Designing a minibinder against the PH domain of Beige protein homolog 1

The surface this binder covers is a patch of largely hydrophobic and aromatic strand residues, bordered by the domain's N-terminal segment and a mostly polar loop. It belongs to the BEACH-type PH domain of Beige protein homolog 1 from Schizosaccharomyces pombe, and the 86-residue binder lays its second and third helices across it. All structures and outcomes here are computed predictions, with no binding measurements behind them.

Target sequence: ESGDSIQDVYNVSRIFGLEATEGILLLGKQYLYLMDNFFLRSDNEIVDVNDNSIIDERDPYLQLLHLQSLSSSGKVRRHISKENNWHWDFIDLSLVLKRFYLLRDVGLELFFKDGRSFLTILSNTKNRDSLYQKLV

Starting binder: MTPRERARQLARQGRFKELEEYRLEVNLAQMDAFANIVRDYLRANKAAGSEEDKDRAAAEFTRRARAFFAEYERTNRLFDELLARQ

This is the structural model for those sequences.
């Protein structure tokens, strides 16, 4: 049986109020997958957001946002969503809107048929537009 | 002892605060497990020498992801049910 091959992978940050949770968004042919608390390095290795190897790869603007989320040990607090929205069938995606977030044109808000939505931001407008074109 | 067996044990003993803490521990371990499934896929797809090998990598990812999400959903439904009793 054929599988849901992964077409694209993006480093994203999901916005919850004033908090940003780093994660990896994977686009399959049928499903969209979101892995909070991980980062995809340029060498295609998946690491925890607290791995020291990604300090130079992170968007500096996002590093400032994460200062508000740091634990007493200086580590990014790992996020656990009670709603557990780790994957979605593309057929359930009803609307995708481009957004400015804190004066940067890097946001993408996804709306689902069940009325739920979430806002993500990407490292730059080019990556945001690439994701937008894949979702529409 | 499986996470669901441990969760049931804590609920039977009325240890609902510990049950909530255990849910967090289980959910974090589940995120780590899914990350390994994705790592295995990315490595297999990169190493693939043919489209047939890439298709095989995608099929294996789908099989493992399906099994993972089925178990994840069962486990979280159980935590929801047990915590609703308190």
């Amino acid at each position: 049986e054929s599988g849901d091959s992964i077409q694209d992978v993006y480093n994203v940050s999901r916005i919850f109020g004033l908090e940003a949770t780093e994660g990896i968004l994977l686009l399959g042919k049928q499903y969209l997958y979101l892995m909070d608390n991980f980062f995809l390095r340029s060498d295609n290795e998946i690491v925890d957001v607290n791995d020291n190897s990604i300090i130079d790869e992170r968007d500096p603007y996002l590093q400032l946002l994460h200062l508000q989320s740091l634990s007493s040990s200086g580590k990014v607090r790992r996020h656990i969503s009670k709603e557990n929205n780790w994957h979605w069938d593309f057929i359930d995606l009803s609307l995708v809107l481009k957004r400015f977030y804190l004066l940067r044109d890097v946001g993408l808000e996804l709306f689902f048929k069940d009325g739920r939505s979430f806002l993500t931001i990407l490292s730059n407008t080019k990556n945001r537009d690439s994701l937008y074109q894949k979702l529409v | 002892m499986t996470p669901r067996e441990r969760a049931r044990q804590l609920a039977r003993q009325g240890r609902f605060k510990e049950l909530e803490e255990y849910r967090l521990e289980v959910n974090l371990a589940q995120m780590d497990a899914f990350a390994n499934i994705v790592r295995d896929y990315l490595r297999a797809n990169k190493a693939a020498g043919s489209e047939e090998d890439k298709d095989r990598a995608a099929a294996e990812f789908t099989r493992r992801a399906r099994a993972f999400f089925a178990e994840y959903e069962r486990t979280n439904r159980l935590f929801d049910e047990l915590l609703a009793r308190q």

Each trial makes one or two replacements in the parent, meaning the best binder design so far.

1. L28E changes a helix 2 leucine that rests against target R78 and I80. The predicted verdict is greatly reduced binding, so the parent stays. The glutamate still touches R78 but loses I80, and the salt bridge from binder D32 to target R78 disappears. An acid near an arginine can look attractive, but this position probably needs a nonpolar group to cover the isoleucine.

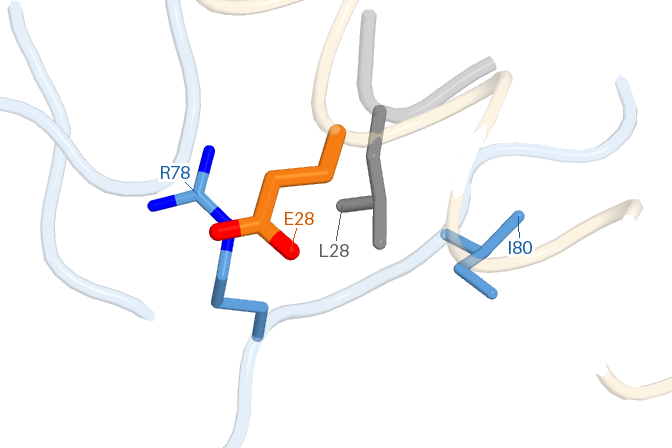
L28E beside target R78 and I80, with the old side chain in gray, the new one in orange and target residues in blue. In every panel, a dashed line is a polar contact in that particular model; the discussion ignores those that don't recur across predictions.

2. M31H+Y41L alters two helix 2 residues. M31 lies among target F38, I80 and W86, while Y41 touches target I6 and hydrogen bonds to its backbone. With this pair, the binder is expected to bind far less tightly, and neither is kept. Histidine retains only W86, and leucine touches I6 but has no hydroxyl for the hydrogen bond. Either loss could be responsible.

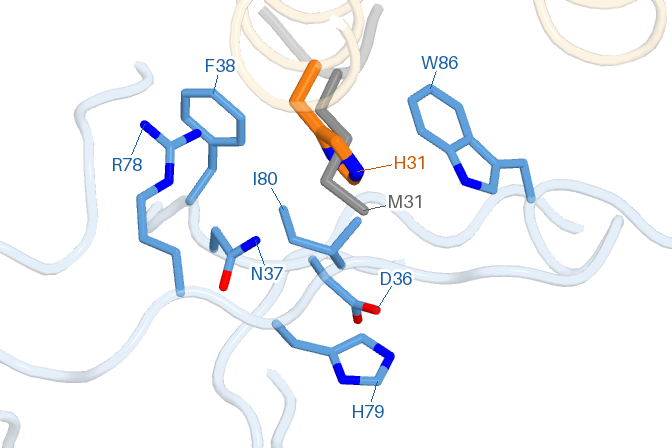
M31H with nearby target residues, including F38, I80 and W86.

3. A59V enlarges a helix 3 alanine that only grazes target E1 and G3. Against the parent, it is predicted to bind more strongly, and it is carried forward. Valine makes contact with target S2, so its extra methyl groups plausibly close a small gap beside the N-terminal segment.

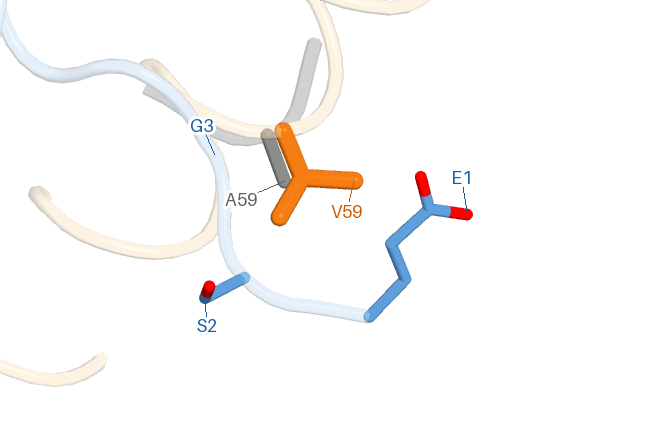
A59V next to target E1, S2 and G3.

4. Y41M+F69L replaces the tyrosine bonded to target I6 and a helix 3 phenylalanine lying against target Y33, W86 and H87. The model marks this as probably a worse binder, and the parent stands. Methionine touches I6 without the hydrogen bond, while leucine trades target Y33 for N84. Binder M31 also loses contacts, and binder D32 its salt bridge. Both aromatic residues may help seat the binder, though their effects cannot be separated here.

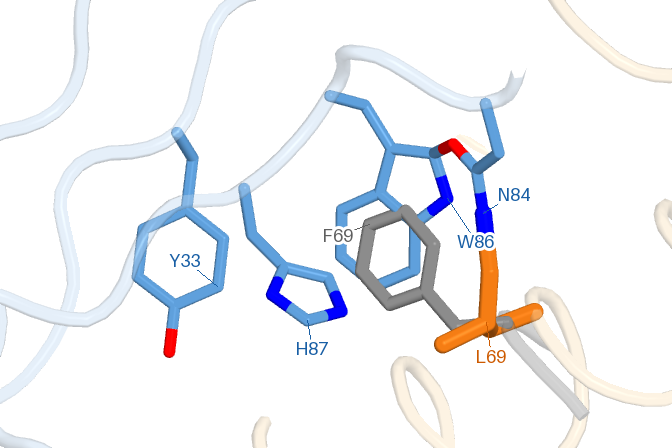
F69L among target Y33, N84, W86 and H87.

5. L24M changes a helix 2 leucine that just brushes target I80. Carrying it, the binder is about unchanged in predicted binding, so leucine stays. Methionine finds no steady partner, which suggests that this edge contact contributes little.

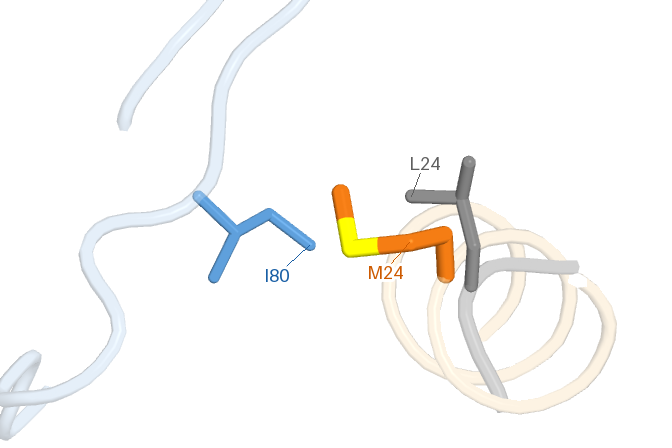
L24M near target I80.

6. N27S+D55E shortens a helix 2 residue touching target I80 and lengthens a helix 3 residue with no lasting target contact. The computed verdict is improved binding, and both join the parent. Serine keeps the I80 contact, while glutamate hydrogen bonds to the backbone of target G3. The reach of one more methylene is a reasonable explanation, but neither replacement is tested alone.

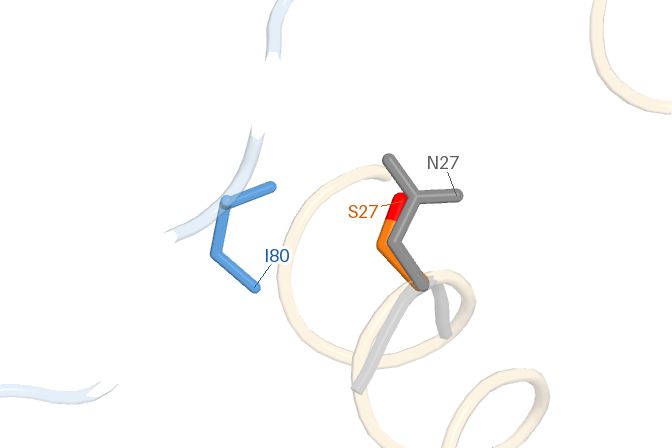
N27S beside target I80.

7. R12E+A70D puts acids at positions in helices 1 and 3 that do not engage the target. With them, the binder is expected to bind about as tightly as before, and they are dropped. Neither acid finds a partner. Binder Y72 and N76 gain hydrogen bonds to the target loop's backbone, with no evident benefit.

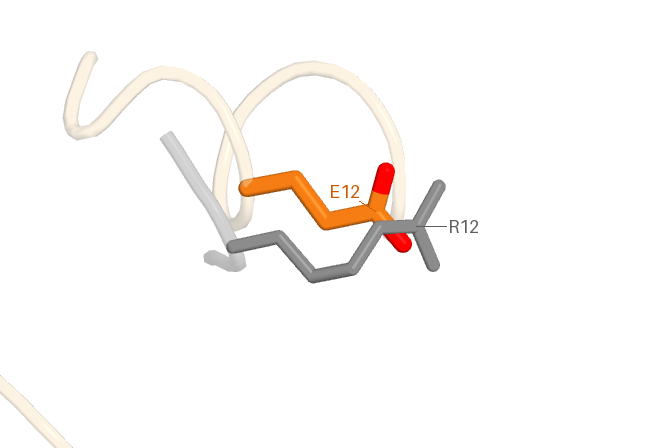
R12E, with no target residue close enough to be drawn.

8. A58L enlarges a helix 3 alanine tucked against target G3 and S5. Compared with the parent, it is modelled as much weaker and is discarded. Leucine adds target D4 to those contacts, but binder L28 and M31 lose target I80, and binder D32 loses target R78. Bulk in this tight spot probably shifts the binder, so a local gain costs contacts elsewhere.

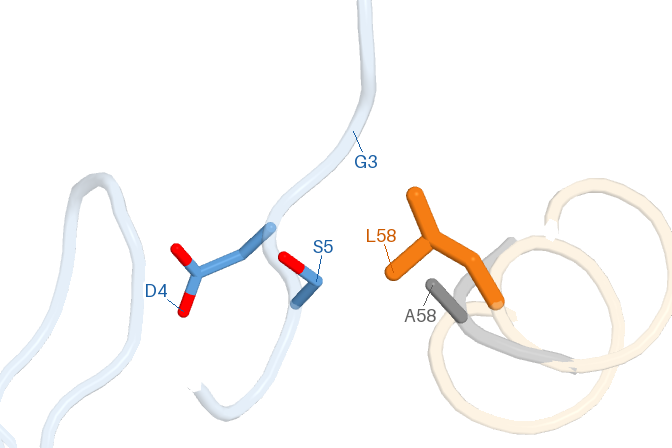
A58L against target G3, D4 and S5.

9. Y22H+F79L replaces aromatic residues in helices 2 and 3, neither in regular contact with the target. The prediction reads as probably a slightly better binder, and this becomes the parent. The new side chains do not engage the target either, so the contacts leave this small gain unexplained.

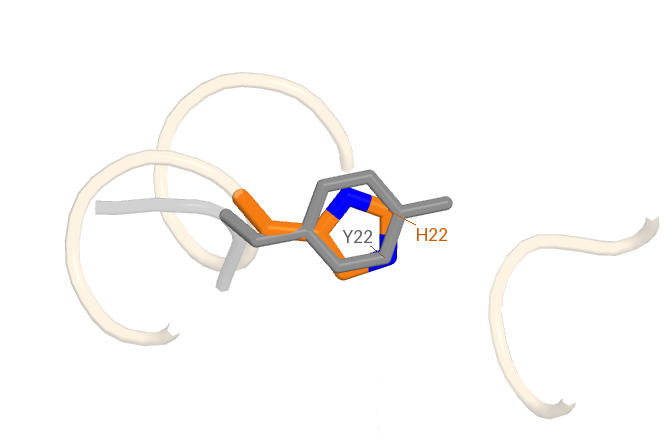
Y22H, with no target residue near enough to show.

10. M31L+E55H changes the methionine now touching target I80 and W86, and the glutamate that meets target S2 and bonds to the G3 backbone. Carrying both, the binder is severely impaired in predicted binding, so the parent is retained. Leucine contacts target F38 and W86 but misses I80, histidine only skims the N-terminal segment, and binder D32 loses its salt bridge. Methionine's flexible reach and glutamate's hydrogen bond may both matter.

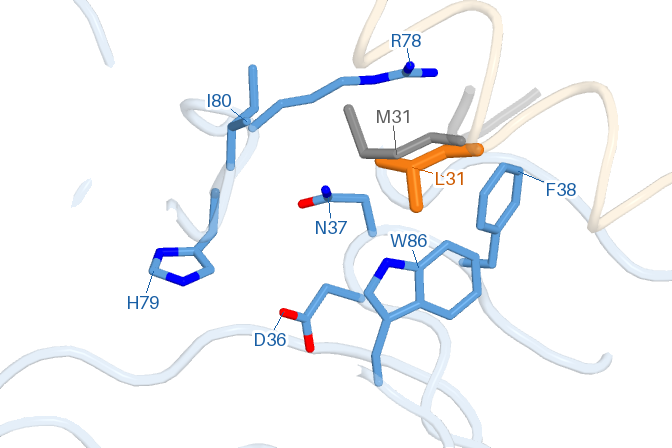
M31L with surrounding target residues, including F38, R78, I80 and W86.

11. A58T+F68Y alters two helix 3 residues, the alanine against target G3 and S5 and a phenylalanine against target W86. The modelled verdict is improved binding, and both are carried forward. Threonine adds a contact with target D4, and tyrosine hydrogen bonds to target N85. Binder M31 and F34 exchange target W86 for N84 and N85 respectively, while binder Y41 loses its hydrogen bond. A new fit against the polar loop may be the benefit, but this trial alone cannot assign credit.

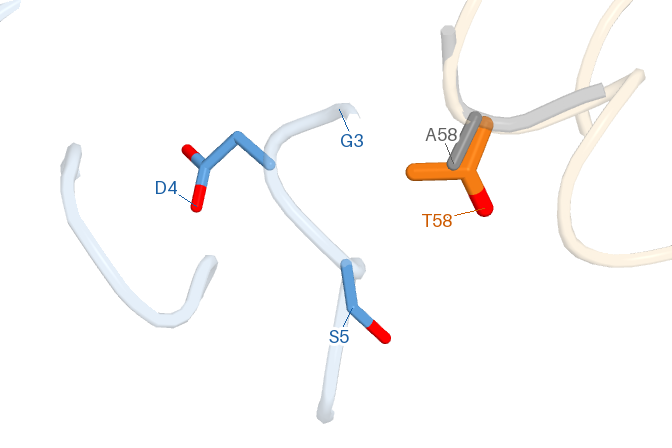
A58T beside target G3, D4 and S5.

12. R23W replaces a helix 2 arginine that sits near another positive charge, target K82. With tryptophan, the binder is expected to bind less tightly, so arginine remains. The ring leans on K82 and removes the charge conflict, but binder M31, V59 and Y72 lose contacts with target I80, S2 and N85 respectively. Accommodating the ring may cost more than relieving an exposed repulsion gains.

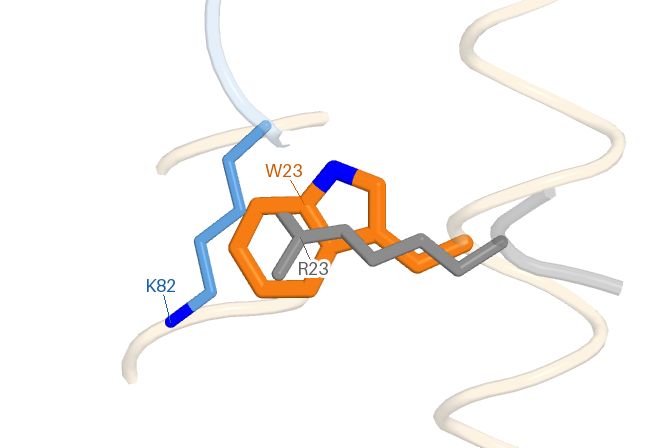
R23W next to target K82.

13. T58A returns the threonine touching target G3, D4 and S5 to alanine. Set against the parent, its predicted binding is stronger, and it is adopted. Alanine gives up D4, but binder Y41 regains its hydrogen bond to target I6. Since alanine outperforms both leucine and threonine, space here appears limited. The reversal also isolates F68Y as the helpful half of trial 11.

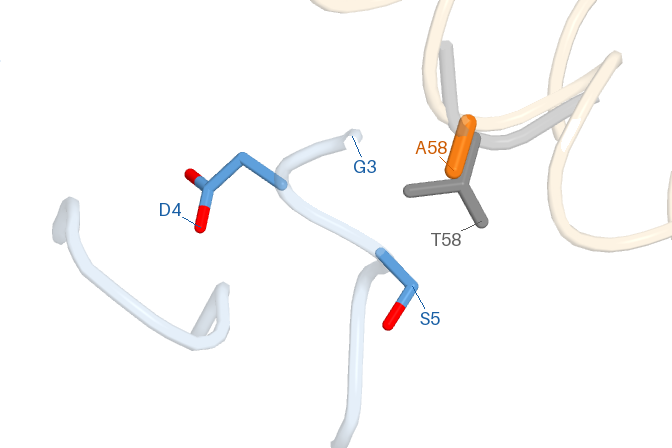
T58A alongside target G3, D4 and S5.

14. R43D+Y72H changes a helix 2 arginine paired with target E45 and a helix 3 tyrosine that hydrogen bonds to the backbone of target N84 and N85. The model points to a probably worse binder, and the pair is rejected. Aspartate turns a salt bridge into a meeting of like charges, histidine scarcely reaches the loop, and binder E73 loses its hydrogen bond to target H87. Either replacement could explain the decline.

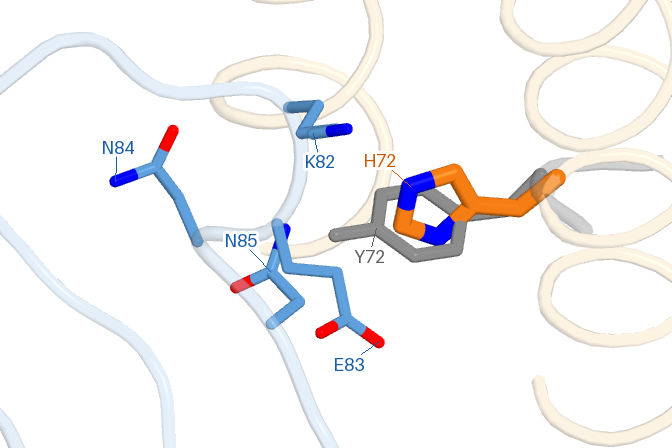
Y72H near target K82, E83, N84 and N85.

The best design is the one from trial 13, carrying Y22H+N27S+D55E+A59V+F68Y+F79L. It is predicted to bind far better than the starting binder, and its interface is modelled with confidence.

Final binder: MTPRERARQLARQGRFKELEEHRLEVSLAQMDAFANIVRDYLRANKAAGSEEDKERAAVEFTRRARAYFAEYERTNRLLDELLARQ

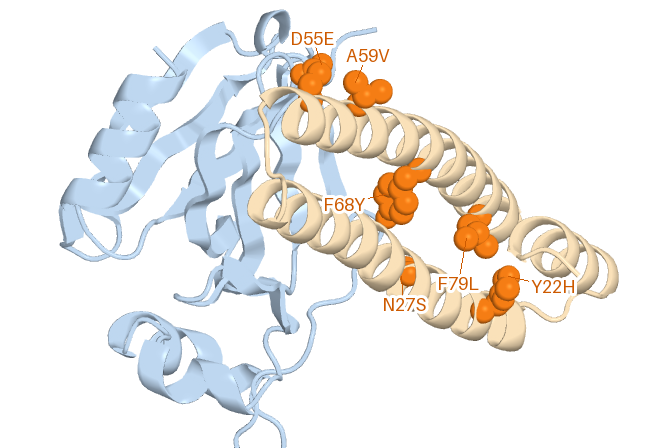
The whole final complex, with the target in pale blue, the binder in pale orange and side chains that differ from the start as orange spheres.

For this target, the predictions favor a hydrophobic center, with binder F34, A35, V38, L42, F61 and F69 covering target strand residues such as Y33, M35, F38 and I46. Beside target I80 they favor leucine at binder position 28 and flexible methionine at 31. Complementary charges flank this center, pairing binder D32 with target R78 and binder R43 with target E45.

At the target's loops, the predictions favor side chains long enough to make hydrogen bonds: binder Y41 and E55 at the N-terminal segment, and Y68 and Y72 at the polar loop. Of these, only the benefit of Y68 is isolated. Binder position 58 does best with alanine, although its neighbor 59 prefers valine to alanine. The changes to avoid are polar replacements for L28 or M31, an acid facing target E45, removal of the bonding tyrosines, and bulk at binder 23 or 58 that adds a local contact while disturbing others.